Q: The target is the archaeal probable transcription termination protein NusA: MVNEGIRLTDKEMRYIQLFEAATGVSVLDCIEDGDLVVFIVREGELGKALAGRGSRIKELARMMKKRVKVVEYADDSGKFIKNLLYPAEVLDPVRVTEKPDGRKIAVVTVSPRDKGIAIGKDGRNITLARQLIKRHFDVDHVIIQ

The starting minibinder is: SIEEVIEELKELLEDEEFEEAYEVFEENYKELKKQLSKKGMGDTVDSVRSLIKMIARGEYINELQTANYAMDFLEMFLEKLN

Structure prediction before any mutation:
């Protein structure tokens, strides 16, 4: 079941229905970004969603004519950020600090060669990660170092 | 040409021929690194190398997403070499 308070478009609701039918895994959140659709699943359910070397996800992507990304939710904001930046190697636990003005900033240390992966082509990955962490944990900014 | 190698790598990754993709990458690593370093992308070549190696060895549960990242960067290499 989608997390309470999240607004979804009609297309995102259709994508969720297709994902759940194909995988048997419940979706917590869904965001469409151009040719990519991102699904957030419960902690512990990523393996089920990707069973058969991702065969069900591959078929879903073909049906939707979209690329599909599946990210595992975590109750800890730092762990969720790490999951959002996959496959970039995160070297240390993510640190979230609150500034005097009340804004929360996550600092993520990635392997130097993986900064490009964390950011993604045209900044897509970090932009989506910032959007999702704000939505689920109210963290205002993510800094990659 | 190095551009033909990059196109072959993209096809191999799309076809899920991950071990062959890694072999082709390794056979051409020096030339890939040399040419793409001239375009400021030397470190990115090493990132792509690591991604392909990991999926060829079965070290990632999320092989399709990792392959997609590798293919995105291979396409960026073609754009830079153009």
């Amino acid at each position: 079941m989608v997390n309470e308070g999240i607004r979804l478009t009609d297309k995102e609701m259709r994508y969720i229905q297709l994902f759940e039918a194909a995988t048997g895994v419940s979706v917590l959140d869904c965001i469409e970004d151009g040719d990519l659709v991102v699904f957030i699943v419960r902690e512990g359910e990523l393996g089920k969603a990707l069973a058969g070397r991702g065969s069900r996800i591959k078929e879903l992507a073909r049906m939707m004519k979209k690329r599909v990304k599946v990210v595992e939710y975590a109750d800890d904001s730092g762990k969720f950020i790490k999951n959002l930046l996959y496959p970039a190697e995160v070297l240390d636990p993510v640190r979230v600090t609150e500034k005097p003005d009340g804004r929360k900033i996550a600092v993520v240390t990635v392997s130097p060669r993986d900064k490009g992966i964390a950011i993604g082509k045209d900044g897509r990955n970090i932009t989506l990660a910032r959007q999702l962490i704000k939505r689920h944990f109210d963290v205002d900014h993510v800094i990659i170092q | 040409s190095i551009e033909e190698v990059i196109e072959e790598l993209k096809e191999l990754l799309e076809d899920e021929e991950f071990e062959e993709a890694y072999e082709v990458f390794e056979e051409n690593y020096k030339e890939l690194k040399k040419q793409l370093s001239k375009k400021g992308m030397g470190d990115t070549v090493d990132s792509v190398r690591s991604l392909i190696k990991m999926i060829a060895r079965g070290e990632y549960i999320n092989e399709l997403q990792t392959a997609n990242y590798a293919m995105d960067f291979l396409e960026m290499f073609l754009e830079k070499l153009n």

A: All structures and binding outcomes here are computed predictions, not experimental measurements.

Q: What do the binder mutations D72K and F73M do together?

A: The pair is predicted to be deleterious, so the starting design remains the template, the best design so far. Its Asp72 forms a salt bridge with target Arg67, and its Phe73 rests against target Ile117. Lysine might repel Arg67, but the mutant cannot be placed reliably, and neither mutation can be blamed alone.

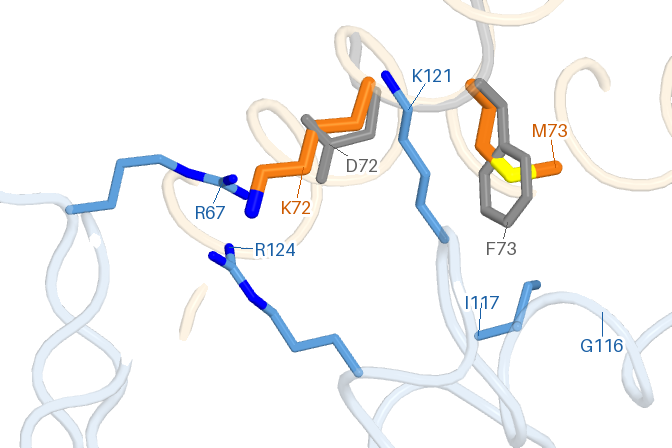
D72K and F73M overlaid on the template's pose, with old side chains gray, new ones orange and target residues, including Arg67 and Ile117, blue. Dashes in these pictures mark polar contacts in a single prediction; the text goes by what most predictions agree on, which may be fewer bonds.

Q: What about S47G?

A: This is predicted to be strongly beneficial, and the mutant becomes the template. In binder helix 3, Ser47 hydrogen-bonds to the target's Arg113 backbone and touches its Ile117. Glycine only grazes these residues and Asp114, while binder Asp43 and Thr66 gain contacts with target Pro112 and Pro87, respectively. Removing the side chain may let the helix settle more comfortably.

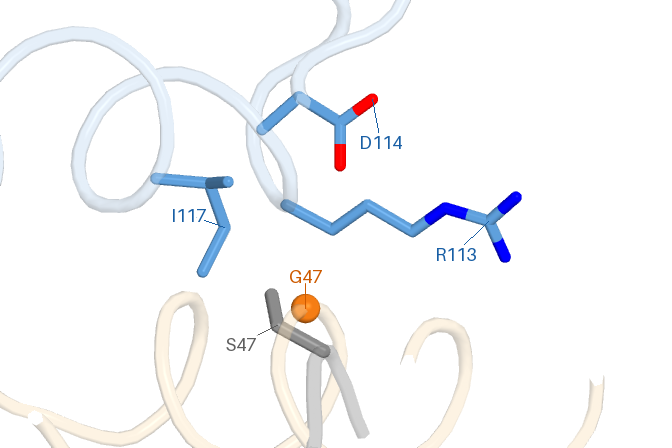
S47G beside target Arg113, Asp114 and Ile117.

Q: And S50R with Y69V?

A: Together they are predicted to be beneficial, and both join the template. Binder Ser50 hydrogen-bonds to target Arg113. Arginine lies against that residue despite their like charges, forming a salt bridge with target Asp114 and a hydrogen bond to the Pro87 backbone. In binder helix 4, Val69 keeps tyrosine's packing against target Pro87 and Ile117 but loses the Asn125 contact and a hydrogen bond to the Ile117 backbone. Either mutation could supply the gain.

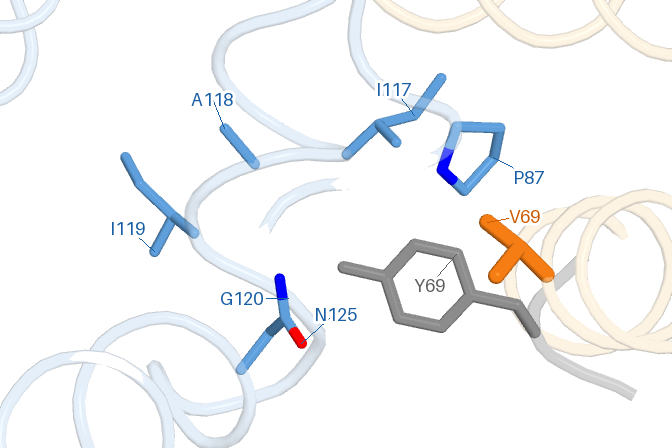
Y69V near target Pro87, Ile117 and Asn125.

Q: How do T44A and D46W fare?

A: The prediction is deleterious. In binder helix 3, Ala44 loses threonine's faint contact with target Arg113, while Trp46 leans on Arg113 as aspartate does. Binder Arg50 no longer touches that arginine. Removing a negative charge near both arginines may be costly, though the mutations' effects are not separated.

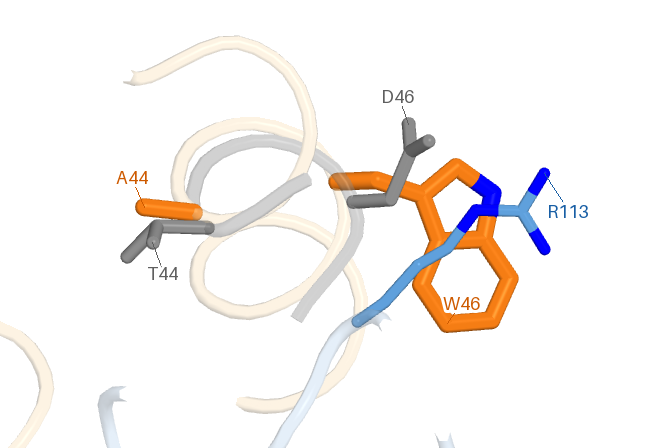
T44A and D46W with target Arg113.

Q: What happens with E63M and F73W?

A: These helix 4 mutations are predicted to be deleterious together. Binder Glu63 forms a salt bridge with target Arg53, which uncharged methionine scarcely reaches. Binder Trp73 stays against target Gly116 and Gly120 but exchanges Ile117 for Lys121. The lost charge pair, the larger ring or both could be responsible.

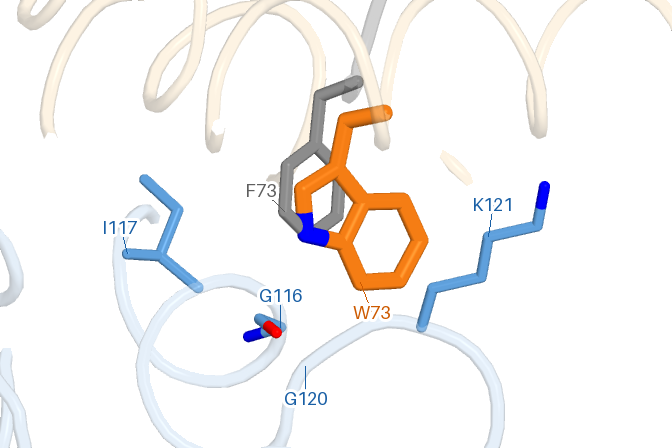
F73W among target Gly116, Ile117, Gly120 and Lys121.

Q: What does Y60D do in the binder's loop?

A: It is predicted to be neutral, so the template stays. Tyrosine only brushes target Tyr86, whereas aspartate hydrogen-bonds to it. Binder Asn62 and Gln65 each lose an interaction with Tyr86, perhaps cancelling the gain.

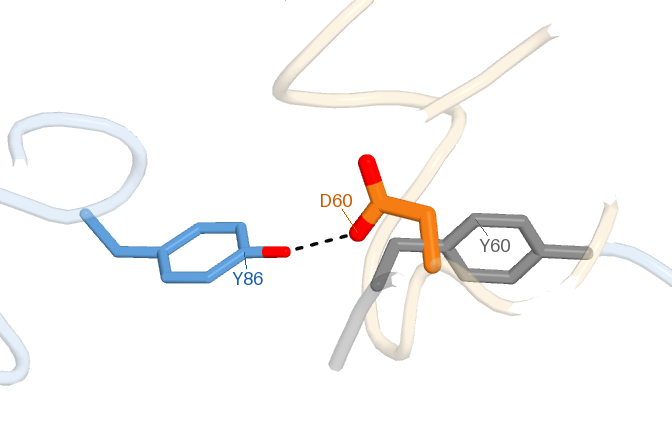
Y60D next to target Tyr86.

Q: And F73L?

A: Leucine is predicted to be beneficial and enters the template. It keeps phenylalanine's contacts with target Gly116 and Ile117 and gives up Gly120. Elsewhere, binder Arg50 gains a salt bridge with target Glu89 and binder Glu75 meets target Lys121, although binder Val69 leaves Ile117. A smaller hydrophobic side chain may fit better against this glycine-rich stretch, where the target's backbone forms much of the surface.

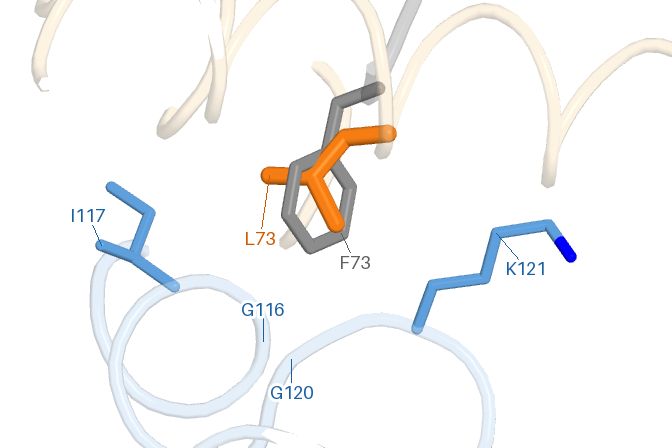
F73L with target Gly116, Ile117, Gly120 and Lys121.

Q: How does Q65Y compare?

A: It is predicted to be deleterious. In binder helix 4, Gln65 lies against target Lys69 and Tyr86, and tyrosine adds Pro87. However, binder Ile61 and Asn62 each lose an interaction with Tyr86, and binder Leu64 parts from target Ile57. The ring may gain its contact at its neighbors' expense.

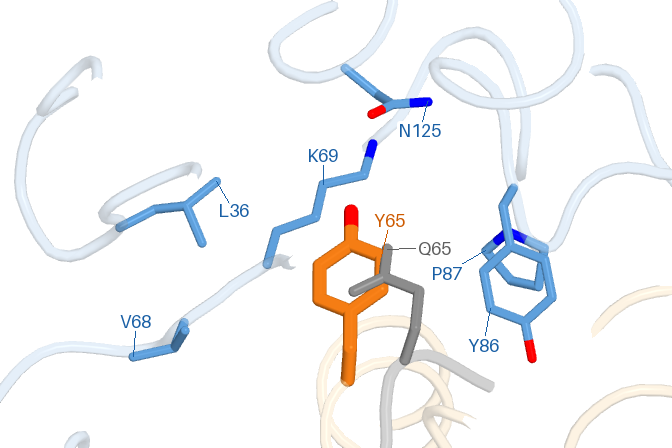
Q65Y near target Lys69, Tyr86 and Pro87.

Q: What about E16W plus E79W?

A: A deleterious effect is predicted. Glu16 in a binder loop and Glu79 in helix 4 form salt bridges with target Lys58 and Lys121, respectively. Trp16 rests against target Arg53 and Lys58, while Trp79 hardly reaches Lys121. Aromatic bulk seems a poor substitute for the charge pairs, even though it removes Glu79's possible repulsion with target Asp122.

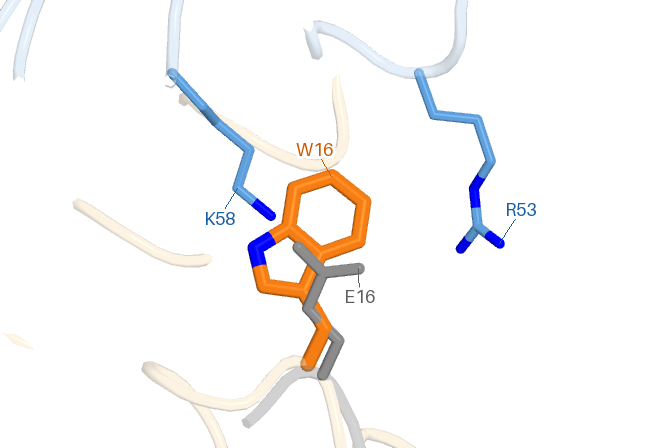
E16W beside target Arg53 and Lys58.

Q: What is the effect of L51I?

A: The swap is predicted to be neutral and is not kept. Both side chains reach from binder helix 3 to target Pro87 and Ile117, suggesting that this hydrophobic patch accepts either shape.

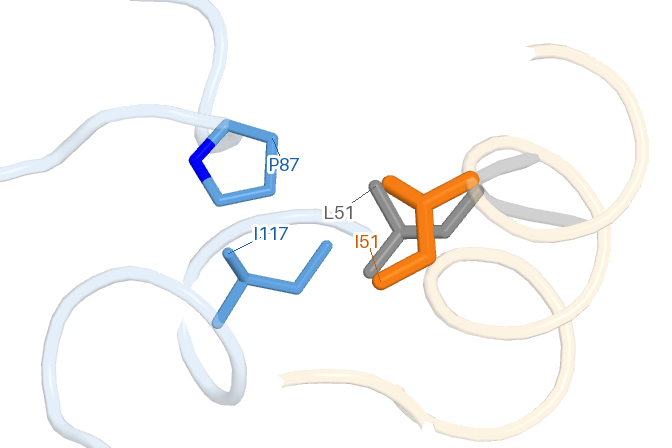
L51I against target Pro87 and Ile117.

Q: And I61V?

A: The prediction is again neutral, leaving the template unchanged. Either residue in this binder loop touches target Tyr86 and hydrogen-bonds to it through the binder backbone, so isoleucine's extra carbon appears dispensable.

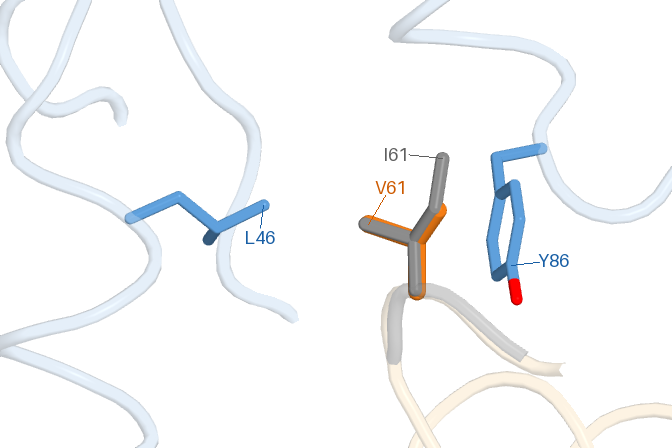
I61V with target Leu46 and Tyr86.

Q: How does G47S fare in this template?

A: Restoring serine is predicted to be deleterious. Where glycine makes only glancing contact, serine hydrogen-bonds to target Asp114 and the Arg113 backbone. Yet binder Arg50 loses its salt bridge with target Glu89, and binder Asp43 shifts from target Pro112 to Arg113. Room at this position seems to matter more than hydrogen bonds.

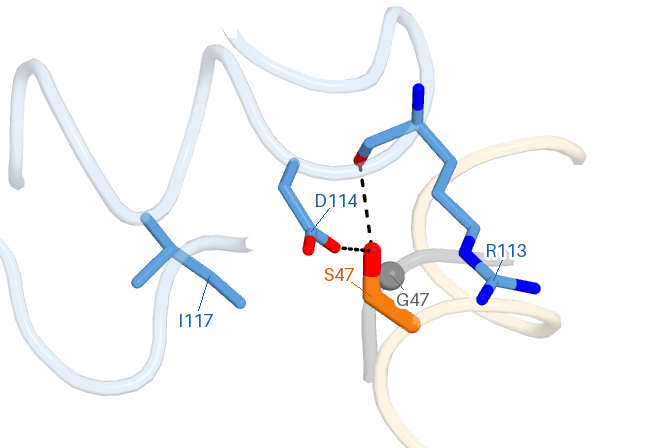
G47S near target Arg113, Asp114 and Ile117.

Q: What does N62Y do?

A: It is predicted to be neutral, and the template keeps asparagine. This binder loop position trades target Leu50 for Leu46 while staying against Tyr86. Binder Tyr60 gains contacts with Tyr86, but binder Arg50 loses target Glu89, so gains and losses may balance.

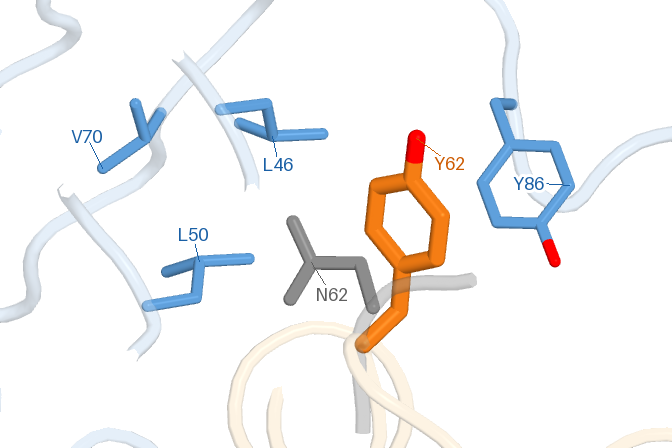
N62Y among target Leu46, Leu50, Val70 and Tyr86.

Q: And L51P?

A: Proline is predicted to be strongly deleterious. It retains leucine's contact with target Ile117 but loses Pro87, and binder Asp43 and Arg50 separate from target Pro112 and Glu89, respectively. Lacking the backbone amide hydrogen that helices rely on, proline probably distorts helix 3.

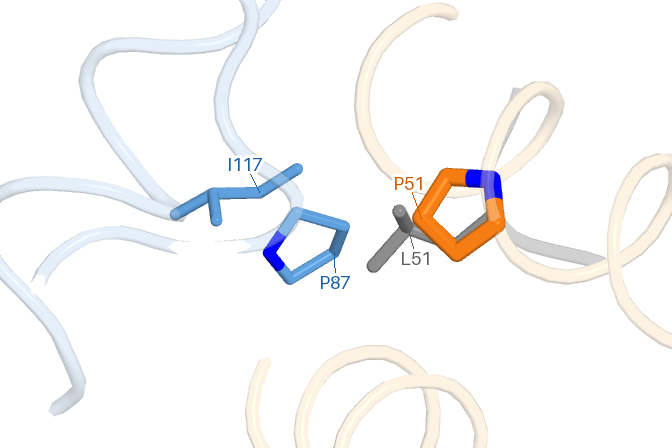
L51P beside target Pro87 and Ile117.

Q: What comes of D43E with D72S?

A: The combination is predicted to be neutral and is not carried forward. In binder helix 3, Glu43 touches target Pro112 as aspartate does. In helix 4, Ser72 gives up the salt bridge with target Arg67 and merely skims Lys121. That bridge appears nonessential, unless D43E compensates.

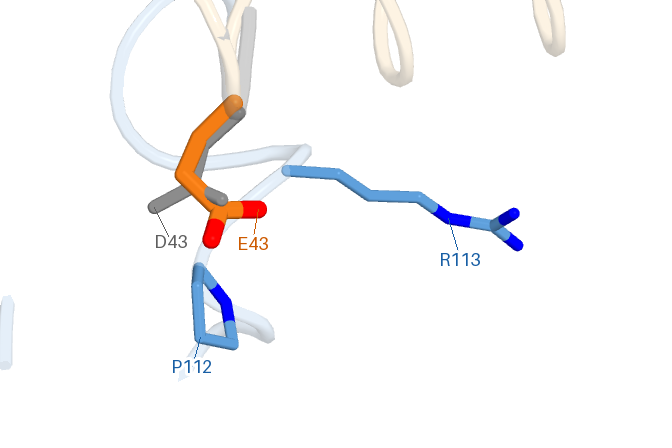
D43E near target Pro112 and Arg113.

Q: How about N62H and Q65W?

A: Their joint effect is predicted to be neutral, so the template stands. Both keep the old contacts. Binder His62 adds packing and a hydrogen bond at target Val70, while binder Trp65 adds target Leu36 and a hydrogen bond to the Tyr86 backbone. The contacts do not explain why no benefit follows.

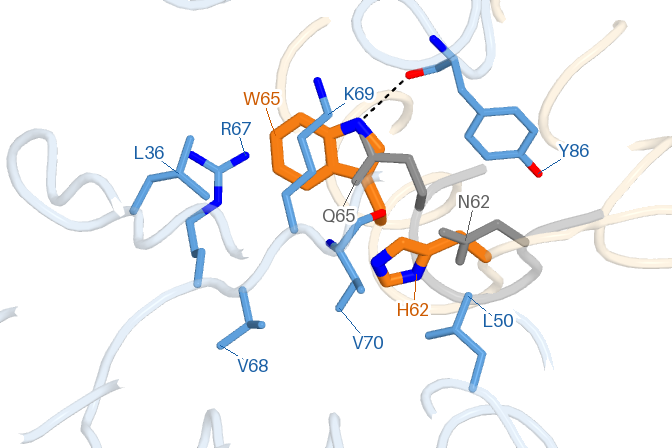
N62H and Q65W with target Leu36, Leu50, Lys69, Val70 and Tyr86.

Q: And D46N?

A: This mutation is predicted to be neutral and is left out. Asparagine lies against target Arg113 just as aspartate does. The charge therefore seems unnecessary, which suggests that the T44A and D46W mutant suffers instead from tryptophan's bulk or the loss of threonine.

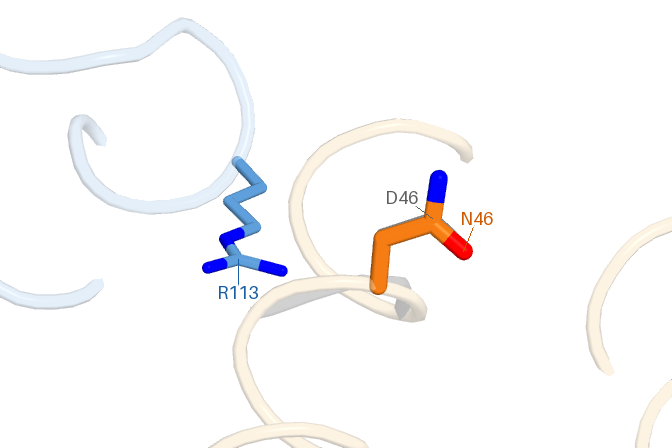
D46N alongside target Arg113.

Q: Which design is best overall?

A: The template carrying S47G, S50R, Y69V and F73L, a set predicted to be strongly beneficial relative to the start, with a confidently modelled interface: SIEEVIEELKELLEDEEFEEAYEVFEENYKELKKQLSKKGMGDTVDGVRRLIKMIARGEYINELQTANVAMDLLEMFLEKLN

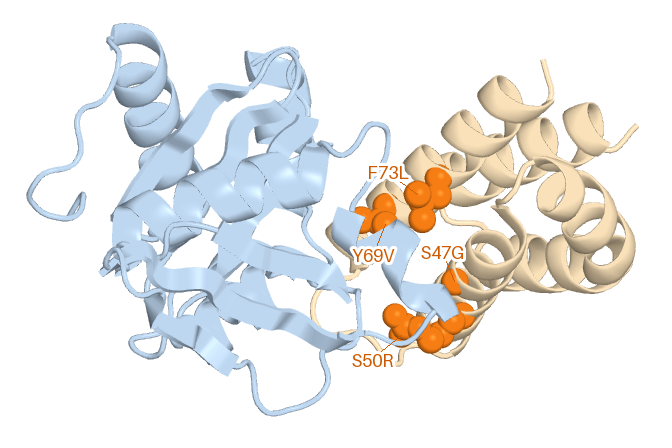
The final complex, with the target pale blue, the binder pale orange and side chains that differ from the start as orange spheres.

Q: What does this target want from a binder?

A: The predictions favor compact side chains facing the target's Pro87 and its stretch from Arg113 to Ile117. On the binder, that means glycine at 47, leucine or isoleucine at 51, and leucine at 73. Binder Arg50, reaching target Glu89 and Asp114, and binder Val69, against Pro87, are supported only as a pair.

Around this core, they favor keeping binder Glu16, Glu63 and Glu79 opposite target Lys58, Arg53 and Lys121, though that evidence comes from double mutants. Binder positions 60 to 62, near target Tyr86, tolerate several substitutions without gain.

They disfavor serine at binder position 47, tyrosine at 65 and especially proline at 51, with more tentative warnings against lysine at 72 and tryptophan at 46 or 73. Extra contacts alone do not ensure better predicted binding, so each side chain is best judged together with its effect on the rest of the interface.